Reading mutations in a minibinder for the HigB toxin

Target, the bacterial toxin HigB: MCPGLSCRLIIDTCKYTQYTKTVIKTFRHKGLEDFFKQGSKAGIQPPHAGRLRLQLAKLDASKNHQDMNLPGWKLHPLAGNLKDHWAVWVNGNWRLIFTFDNGDAILVDYQDYH

Starting design, a 73-residue minibinder: DEEKRKIARLGERLIREIRRKVREKRGDGDDDDLEEILAEIAKMFASYAENPSGSSIESIISLVEAVLRMYLR

Co-folded model of the target and the binder:
């Protein structure tokens, strides 16, 4: 049944049937929410579309901020009134911002930090 | 360098498999975002192969799983 190759095993055991029930619960950014839910690029920077879809897909499957620690994303905590929030780099000065409540991503935002 | 080549081959195989599975399941459709997403994953594997600090290959595999889940839902 299984082909025995390490790479093939990874693909085969991916098992799309192991979906978690965790999802992104809330957004602070309407354009980002529309992009995530409907695919509309009207409220985002169009060159960010692929990166954002990738980051949002991962966030939708994440239970805590450590799940967003991937090469090039520069996961980091925020401070002040965004205490307990985390950010990853989208492109240039743009950040995807989020926090978690009981394993669900909430208050997801998308900001240009000049 | 042998480890770098193994990582590169893994990335290429995974990207080919993602593309194949998504296109077989979805059929017709707009592939613009898919190819952009795959290019980002390819860059991520390349970055990991050169400098694996602070990240794990398992994290990248988990990302691949999330992408497949998104497209094959």
């Amino acid at each position: 049944m299984c082909p025995g190759l390490s790479c093939r095993l990874i693909i085969d055991t991916c098992k799309y049937t192991q979906y978690t029930k965790t999802v992104i619960k809330t957004f602070r950014h309407k354009g980002l929410e529309d992009f995530f839910k409907q695919g509309s690029k009207a409220g985002i920077q169009p060159p960010h579309a692929g990166r954002l879809r990738l980051q949002l897909a991962k966030l939708d499957a994440s239970k805590n901020h450590q799940d967003m620690n991937l090469p090039g994303w520069k996961l980091h905590p925020l401070a002040g009134n965004l205490k307990d929030h985390w950010a990853v780099w989208v492109n240039g000065n743009w950040r995807l911002i989020f926090t978690f409540d009981n394993g669900d991503a909430i208050l997801v935002d998308y900001q240009d930090y000049h | 360098d042998e480890e770098k080549r193994k990582i590169a081959r893994l990335g290429e195989r995974l990207i080919r498999e993602i593309r194949r599975k998504v296109r077989e399941k979805r059929g017709d459709g707009d592939d613009d975002d898919l190819e952009e997403i795959l290019a980002e994953i390819a860059k991520m594997f390349a970055s990991y192969a050169e400098n694996p600090s602070g990240s794990s290959i398992e994290s990248i595999i988990s990302l691949v799983e999330a992408v497949l889940r998104m497209y094959l839902r």

The site on HigB includes a helical stretch around Cys7 and Ile11, a second from Gly50 to Lys58 that mixes basic side chains with Leu54 and Ala57, and a loop bearing Leu70, Pro71 and Trp73. The binder's helix 1 faces the first stretch, while helices 2 and 3 share the other two regions. Nothing here is measured: all structures and effects are computed predictions. Each variant is compared with the parent sequence, the best design up to that point.

1. Problem: Imagine a binder differing from the starting design only by M44I+I60V. How would its affinity compare? Solution: Predicted affinity is higher, and this becomes the parent sequence. In helix 2, Ile44 keeps methionine's contacts with target Pro71 and Trp73 but leaves Leu70. In helix 3, Val60 still rests against Pro71. Binder Arg69 also gains hydrogen bonds to target Thr20 and Thr22. Compact, branched side chains may suit the nonpolar loop, though neither mutation can be credited alone.

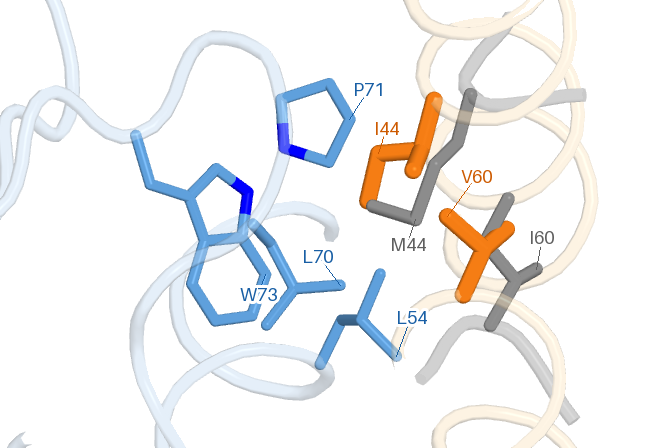
M44I+I60V beside target Leu54, Leu70, Pro71 and Trp73, with old side chains gray, new ones orange and target residues blue. The close-ups each come from a single predicted structure, whose polar contacts are dashed; the text goes by what most predictions agree on, which may be fewer bonds.

2. Problem: Would I37E+S55Y be worth keeping? Solution: Not especially; predicted binding barely changes. Glu37 in helix 2 gives up isoleucine's contact with target Leu54 and forms a salt bridge with Arg53. Loop residue Tyr55 spreads over target Asn69, Leu70 and Pro71 but loses serine's hydrogen bond to the Asn69 backbone. Gains and losses may cancel.

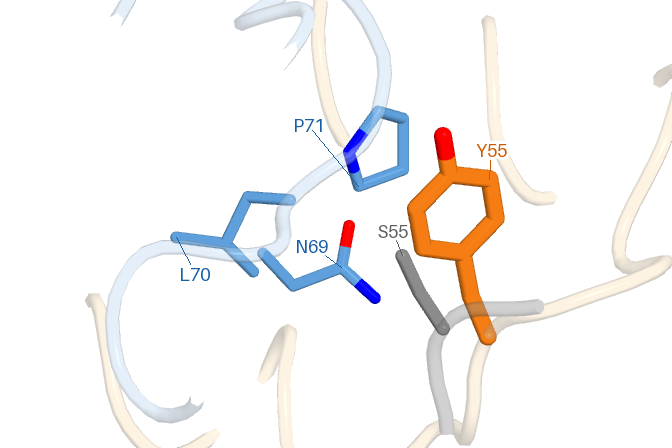
S55Y with target Asn69, Leu70 and Pro71.

3. Problem: If the parent sequence acquires S55V+L72A, which way does binding move? Solution: Probably nowhere; the prediction stays flat. Val55 still meets target Pro71 but has no hydroxyl to bond with Asn69. Ala72, near the end of helix 3, loses leucine's contact with target Tyr16. Neither lost interaction appears essential.

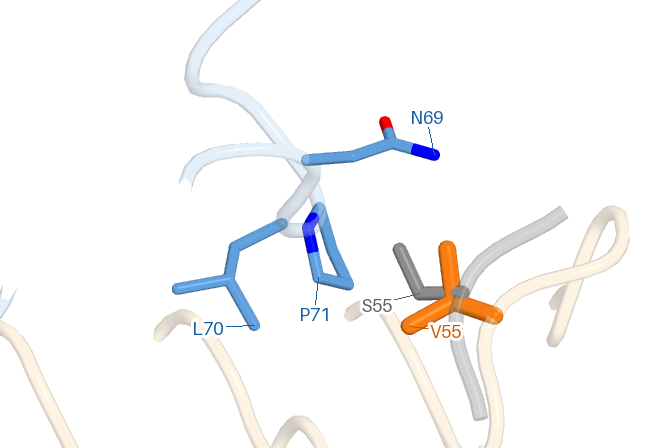
S55V with target Asn69, Leu70 and Pro71.

4. Problem: Is P52F+S62D deleterious to binding? Solution: Yes, it is predicted to be. Binder Pro52, in a loop, only grazes target Pro71, and phenylalanine finds no lasting contact. In helix 3, Ser62 hydrogen-bonds to target Lys58, whereas aspartate hardly reaches it despite the complementary charge. The lost bond may matter, but removing proline could also loosen the loop.

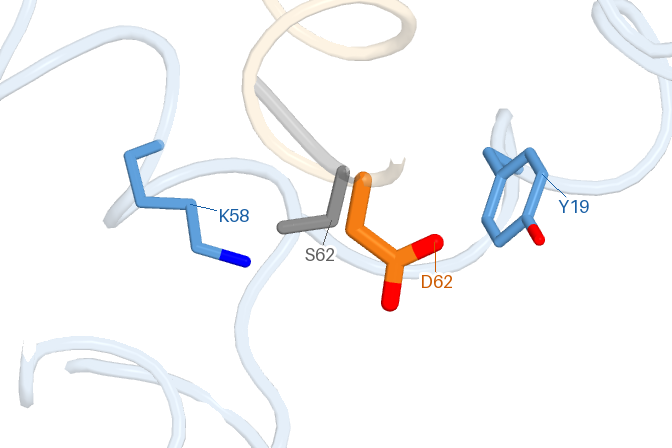
S62D with target Tyr19 and Lys58.

5. Problem: What would you expect G54N+A66I to do to binding strength? Solution: Probably nothing, by the prediction. Loop residue Asn54, like glycine, only brushes target Asn69. Ile66 in helix 3 meets Ala57 and Lys58 as alanine does, while binder Leu63 loses contact with target Leu54, Lys58 and Trp73. The added bulk may simply displace a neighbor.

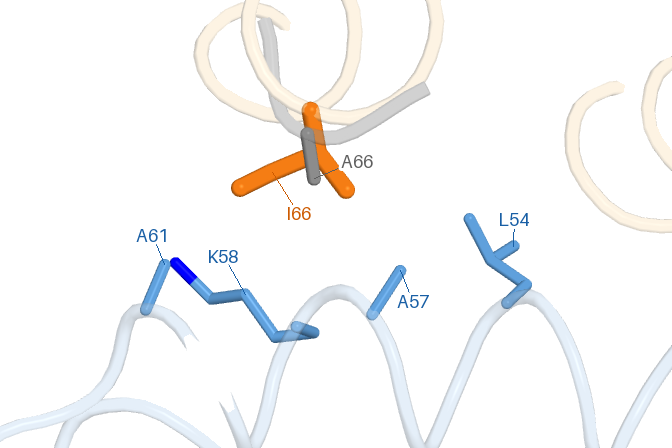
A66I with target Leu54, Ala57, Lys58 and Ala61.

6. Problem: How would affinity compare in a version carrying L14M+S59Q? Solution: Predicted affinity is roughly unchanged. Met14 in helix 1 keeps leucine's contact with target Cys7 and adds Ile10, a nonpolar exchange on a nonpolar surface. In helix 3, Ser59 skims target Leu70, and the longer glutamine also skims Gln66 and Asn69 without engaging firmly.

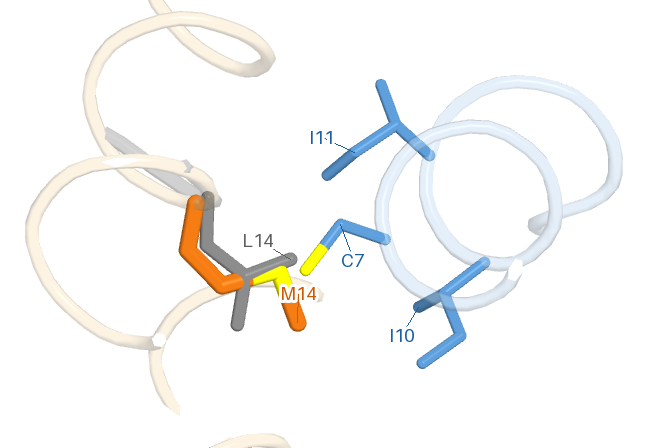
L14M with target Cys7, Ile10 and Ile11.

7. Problem: If E17K+A66L were adopted, would it be worth keeping? Solution: Not especially; modelled binding stays about level. Reversing the charge at position 17 in helix 1 removes a salt bridge to target Arg8 and contact with Ile11. Binder Arg20 loses its bridge to Asp12 but also escapes the like-charged Arg8, which may compensate. Leu66 meets target Ala57 and Lys58, just as alanine does.

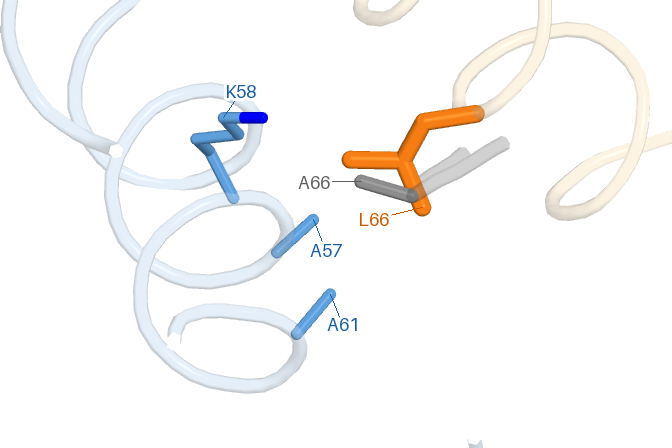
A66L with target Ala57, Lys58 and Ala61.

8. Problem: Suppose the parent sequence acquires G54I+S62N. Which direction does binding take? Solution: Downward, in the prediction. Ile54 gains contact with target Pro71 while binder Val60 loses it, and Asn62 fails to keep the hydrogen bond to Lys58. Both replacements of Ser62 break that bond and accompany a decline, which suggests serine fits best, although neither is tested alone.

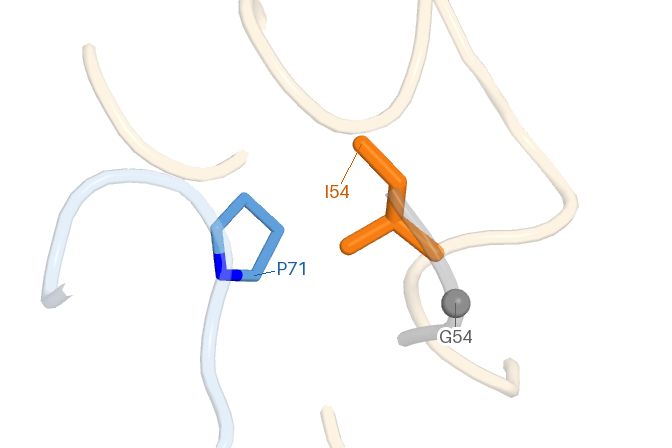
G54I with target Pro71.

9. Problem: Is R13M+E17A deleterious? Solution: No, it is predicted to be neutral. In helix 1, Met13 retains arginine's contact with target Cys7 but drops Gly4. Ala17 still touches Ile11 and cannot form the salt bridge to Arg8. These charges seem dispensable, perhaps because exposed ion pairs compete with water.

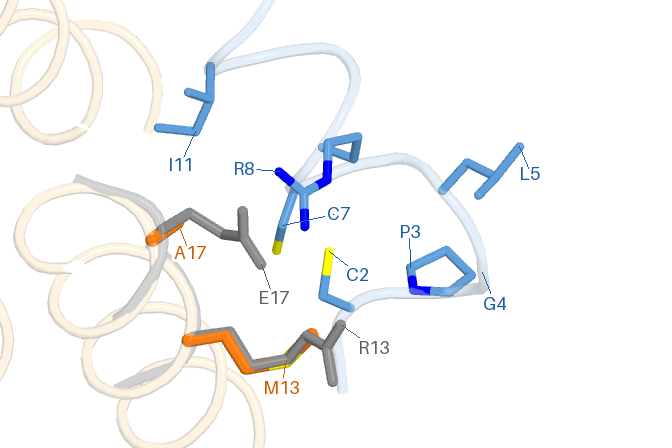
R13M+E17A with target residues including Gly4, Cys7, Arg8 and Ile11.

10. Problem: What, if anything, would E17R+L72F do to binding strength? Solution: The expected effect is next to nothing. Arg17, like lysine, abandons target Arg8 and Ile11, and binder Arg20 again parts from Arg8 and Asp12. Phe72 exchanges leucine's contact with target Tyr16 for a glancing one with Lys15. Both positions look tolerant.

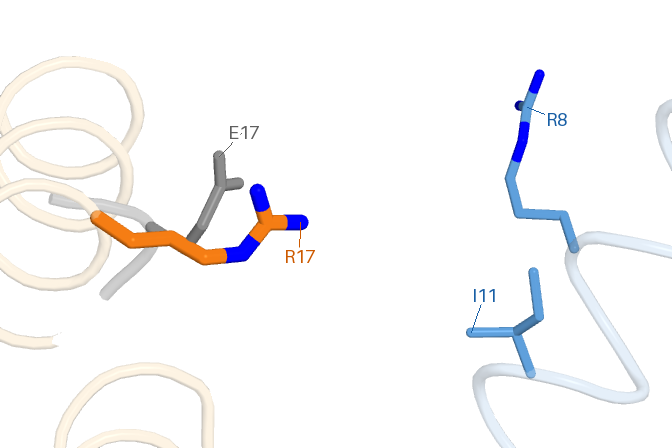
E17R with target Arg8 and Ile11.

11. Problem: Imagine a version differing only by L14M+M70W. How would its affinity compare? Solution: Predicted affinity is lower. Met14 keeps target Cys7 and adds Ile11. Trp70 in helix 3 meets Arg53 and Ala57 as methionine does, but binder Ile37 loses target Leu54, and binder Arg69 loses a salt bridge to Asp60. Since L14M is tolerated in variant 6, crowding by the rigid indole is the likelier cause.

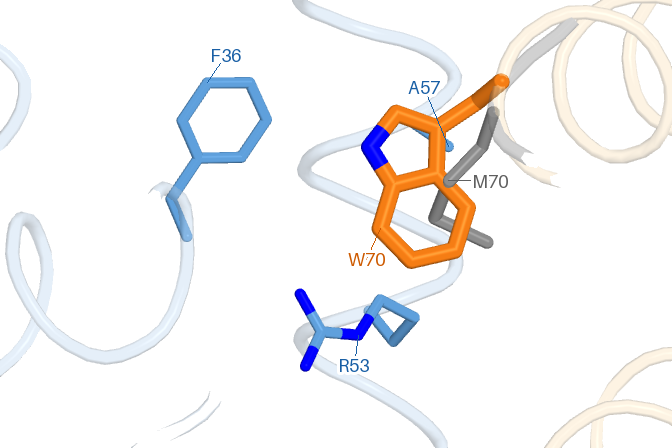
M70W with target Phe36, Arg53 and Ala57.

12. Problem: Would I37A+E65R be worth adopting? Solution: Not especially; computed binding hardly shifts. Ala37 loses target Arg53 and retains only a faint contact with Leu54, while binder Asp33 and Glu36 gain interactions with Arg53, possibly making up the difference. In helix 3, Arg65 lies against target Ile10 and Thr13, whereas glutamate meets Cys14.

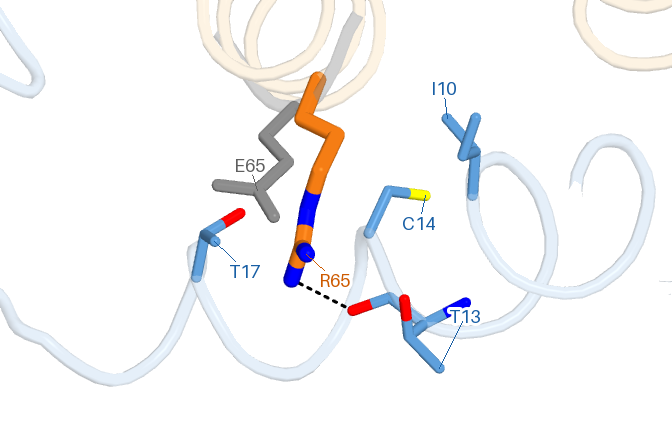
E65R with target Ile10, Thr13, Cys14 and Thr17.

13. Problem: If the parent sequence acquires I37S+Y71L, which way does binding move? Solution: Upward, in the prediction, and this becomes the new parent sequence. Ser37 replaces isoleucine's nonpolar contacts to target Arg53 and Leu54 with a hydrogen bond to Arg53, and binder Asp33 engages that arginine more closely. In helix 3, Leu71 grazes Arg53, where tyrosine has no lasting target contact. A small hydroxyl may suit Arg53 better than glutamate or alanine does, but Y71L could equally be responsible.

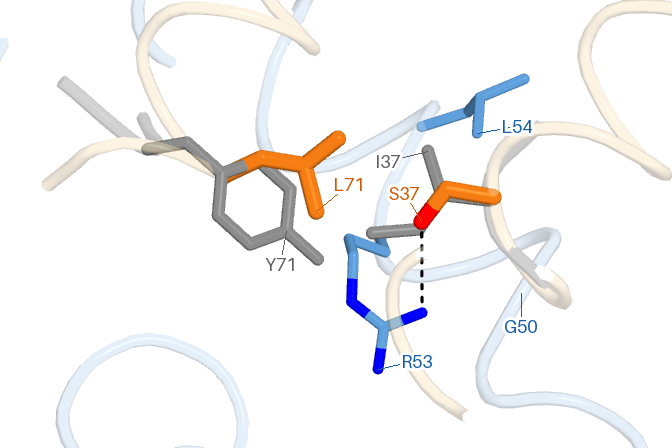
I37S+Y71L with target Gly50, Arg53 and Leu54.

14. Problem: Is G27P+R73Q deleterious? Solution: No, the prediction is neutral. Loop position 27 stays clear of the target as either glycine or proline. At the binder's C-terminus, glutamine loses arginine's hydrogen bond to the backbone of target Phe36, so that bond appears expendable.

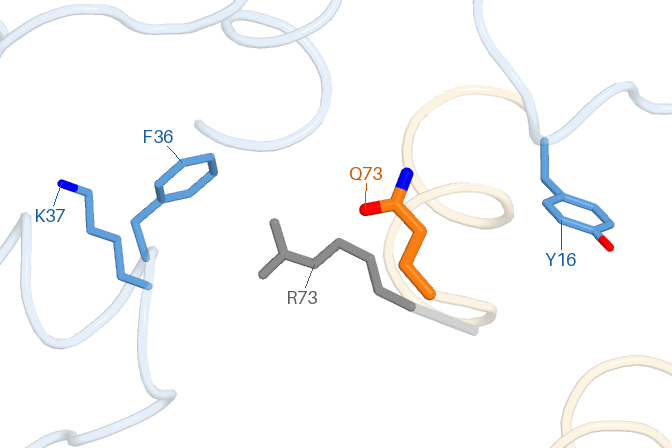
R73Q with target Tyr16, Phe36 and Lys37.

15. Problem: What would you expect R20K+S47F to do to binding strength? Solution: It is predicted to weaken it greatly. Lys20 in helix 1 loses arginine's contact with target Arg8 and its salt bridge to Asp12, and binder Glu17 and Ile18 also lose contacts. Phe47 in helix 2 extends serine's contact with target Pro71 to Gly72. The Asp12 bridge disappears harmlessly in earlier variants, so a bulky ring pressing on the loop is a plausible, unproven cause.

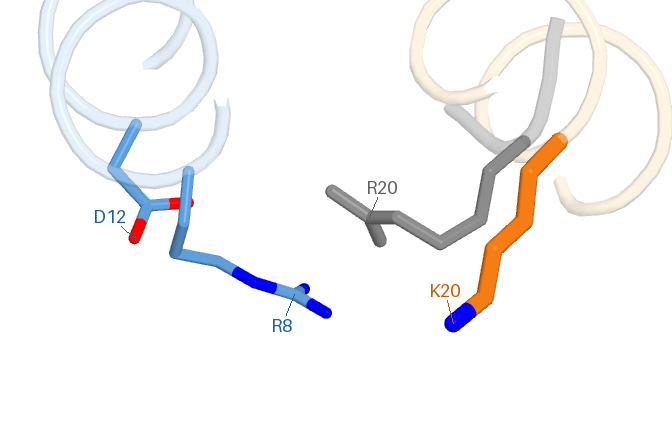
R20K with target Arg8 and Asp12.

16. Problem: How would affinity compare in a version carrying I44Q+R73W? Solution: Predicted affinity is far lower. Gln44 stays against target Trp73 and adds hydrogen bonds to it and to the Pro71 backbone. Binder Trp73 loses the bond to target Phe36 and only brushes Cys14 and Lys15. The new bonds may not repay the cost of burying an amide in a nonpolar patch, though the terminal tryptophan may also contribute.

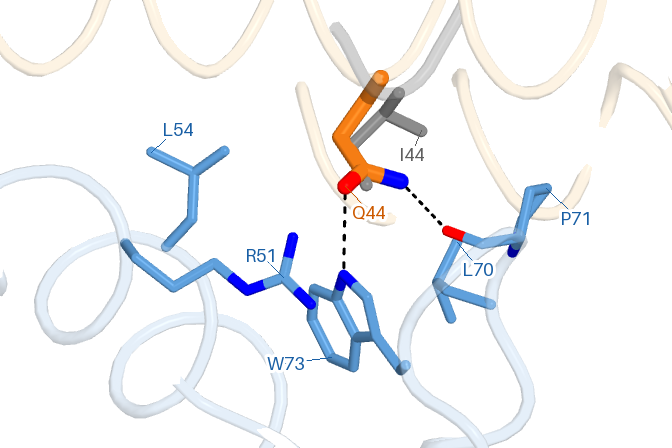
I44Q with target Arg51, Leu54, Leu70, Pro71 and Trp73.

17. Problem: If Y48F+R73F were adopted, would it be worth keeping? Solution: No, predicted binding declines. Phe48 in helix 2 meets target Pro71 as tyrosine does. Phe73 gives up the Phe36 bond for slight contacts with target Cys14 and Tyr19. Glutamine loses that bond without penalty, so the aromatic terminus or the missing tyrosine hydroxyl may be at fault; the contacts do not settle it.

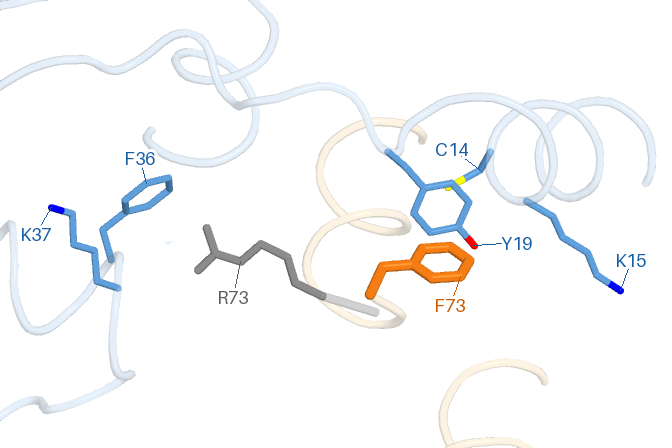
R73F with target Cys14, Lys15, Tyr19, Phe36 and Lys37.

18. Problem: Suppose the parent sequence acquires R13E+E40F. Which direction does binding take? Solution: Steeply downward, in the prediction. Glu13 keeps target Cys7 and adds Pro3 and Gly4. Phe40 in helix 2 covers Gly50, Arg51 and Leu54 as glutamate does but cannot form the salt bridge to Arg51. Binder Asp33 also loses its bridge to Lys41 and some contact with Arg53. Disrupted charge pairing on this basic surface is a likely cause, though R13E cannot be excluded.

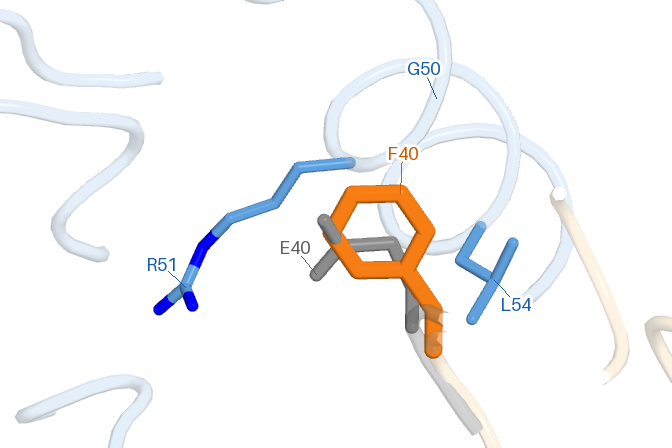
E40F with target Gly50, Arg51 and Leu54.

The best design overall is variant 13, carrying M44I+I60V+I37S+Y71L. It is predicted to bind far better than the starting design, and its interface is modelled with confidence.

Final sequence: DEEKRKIARLGERLIREIRRKVREKRGDGDDDDLEESLAEIAKIFASYAENPSGSSIESVISLVEAVLRMLLR

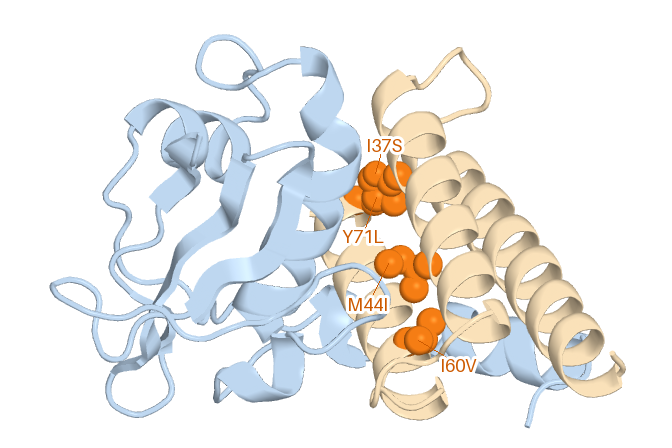
The whole final complex, with the target pale blue, the binder pale orange and side chains that differ from the start as orange spheres.

What does HigB want from a binder? The predictions favor nonpolar side chains over target Leu54, Leu70, Pro71 and Trp73, supplied by binder Ile41, Ile44, Tyr48, Val60, Leu63 and Val67. Against target Lys41, Arg51 and Arg53, they favor the acidic binder residues Asp33, Glu36 and Glu40, together with a small hydroxyl at position 37 and leucine at 71. Binder Ser62 suits target Lys58, and flexible Met70 suits Ala57. Helix 1 covers target Cys7 and Ile11 with Leu14 and Ile18, while binder positions 17, 55, 66 and 72 tolerate varied replacements with little gain.

The predictions argue against large aromatics at binder positions 40, 47, 70 and 73, glutamine at 44, and aspartate or asparagine at 62. Each of these appears alongside a second mutation, so the individual warnings remain inferences.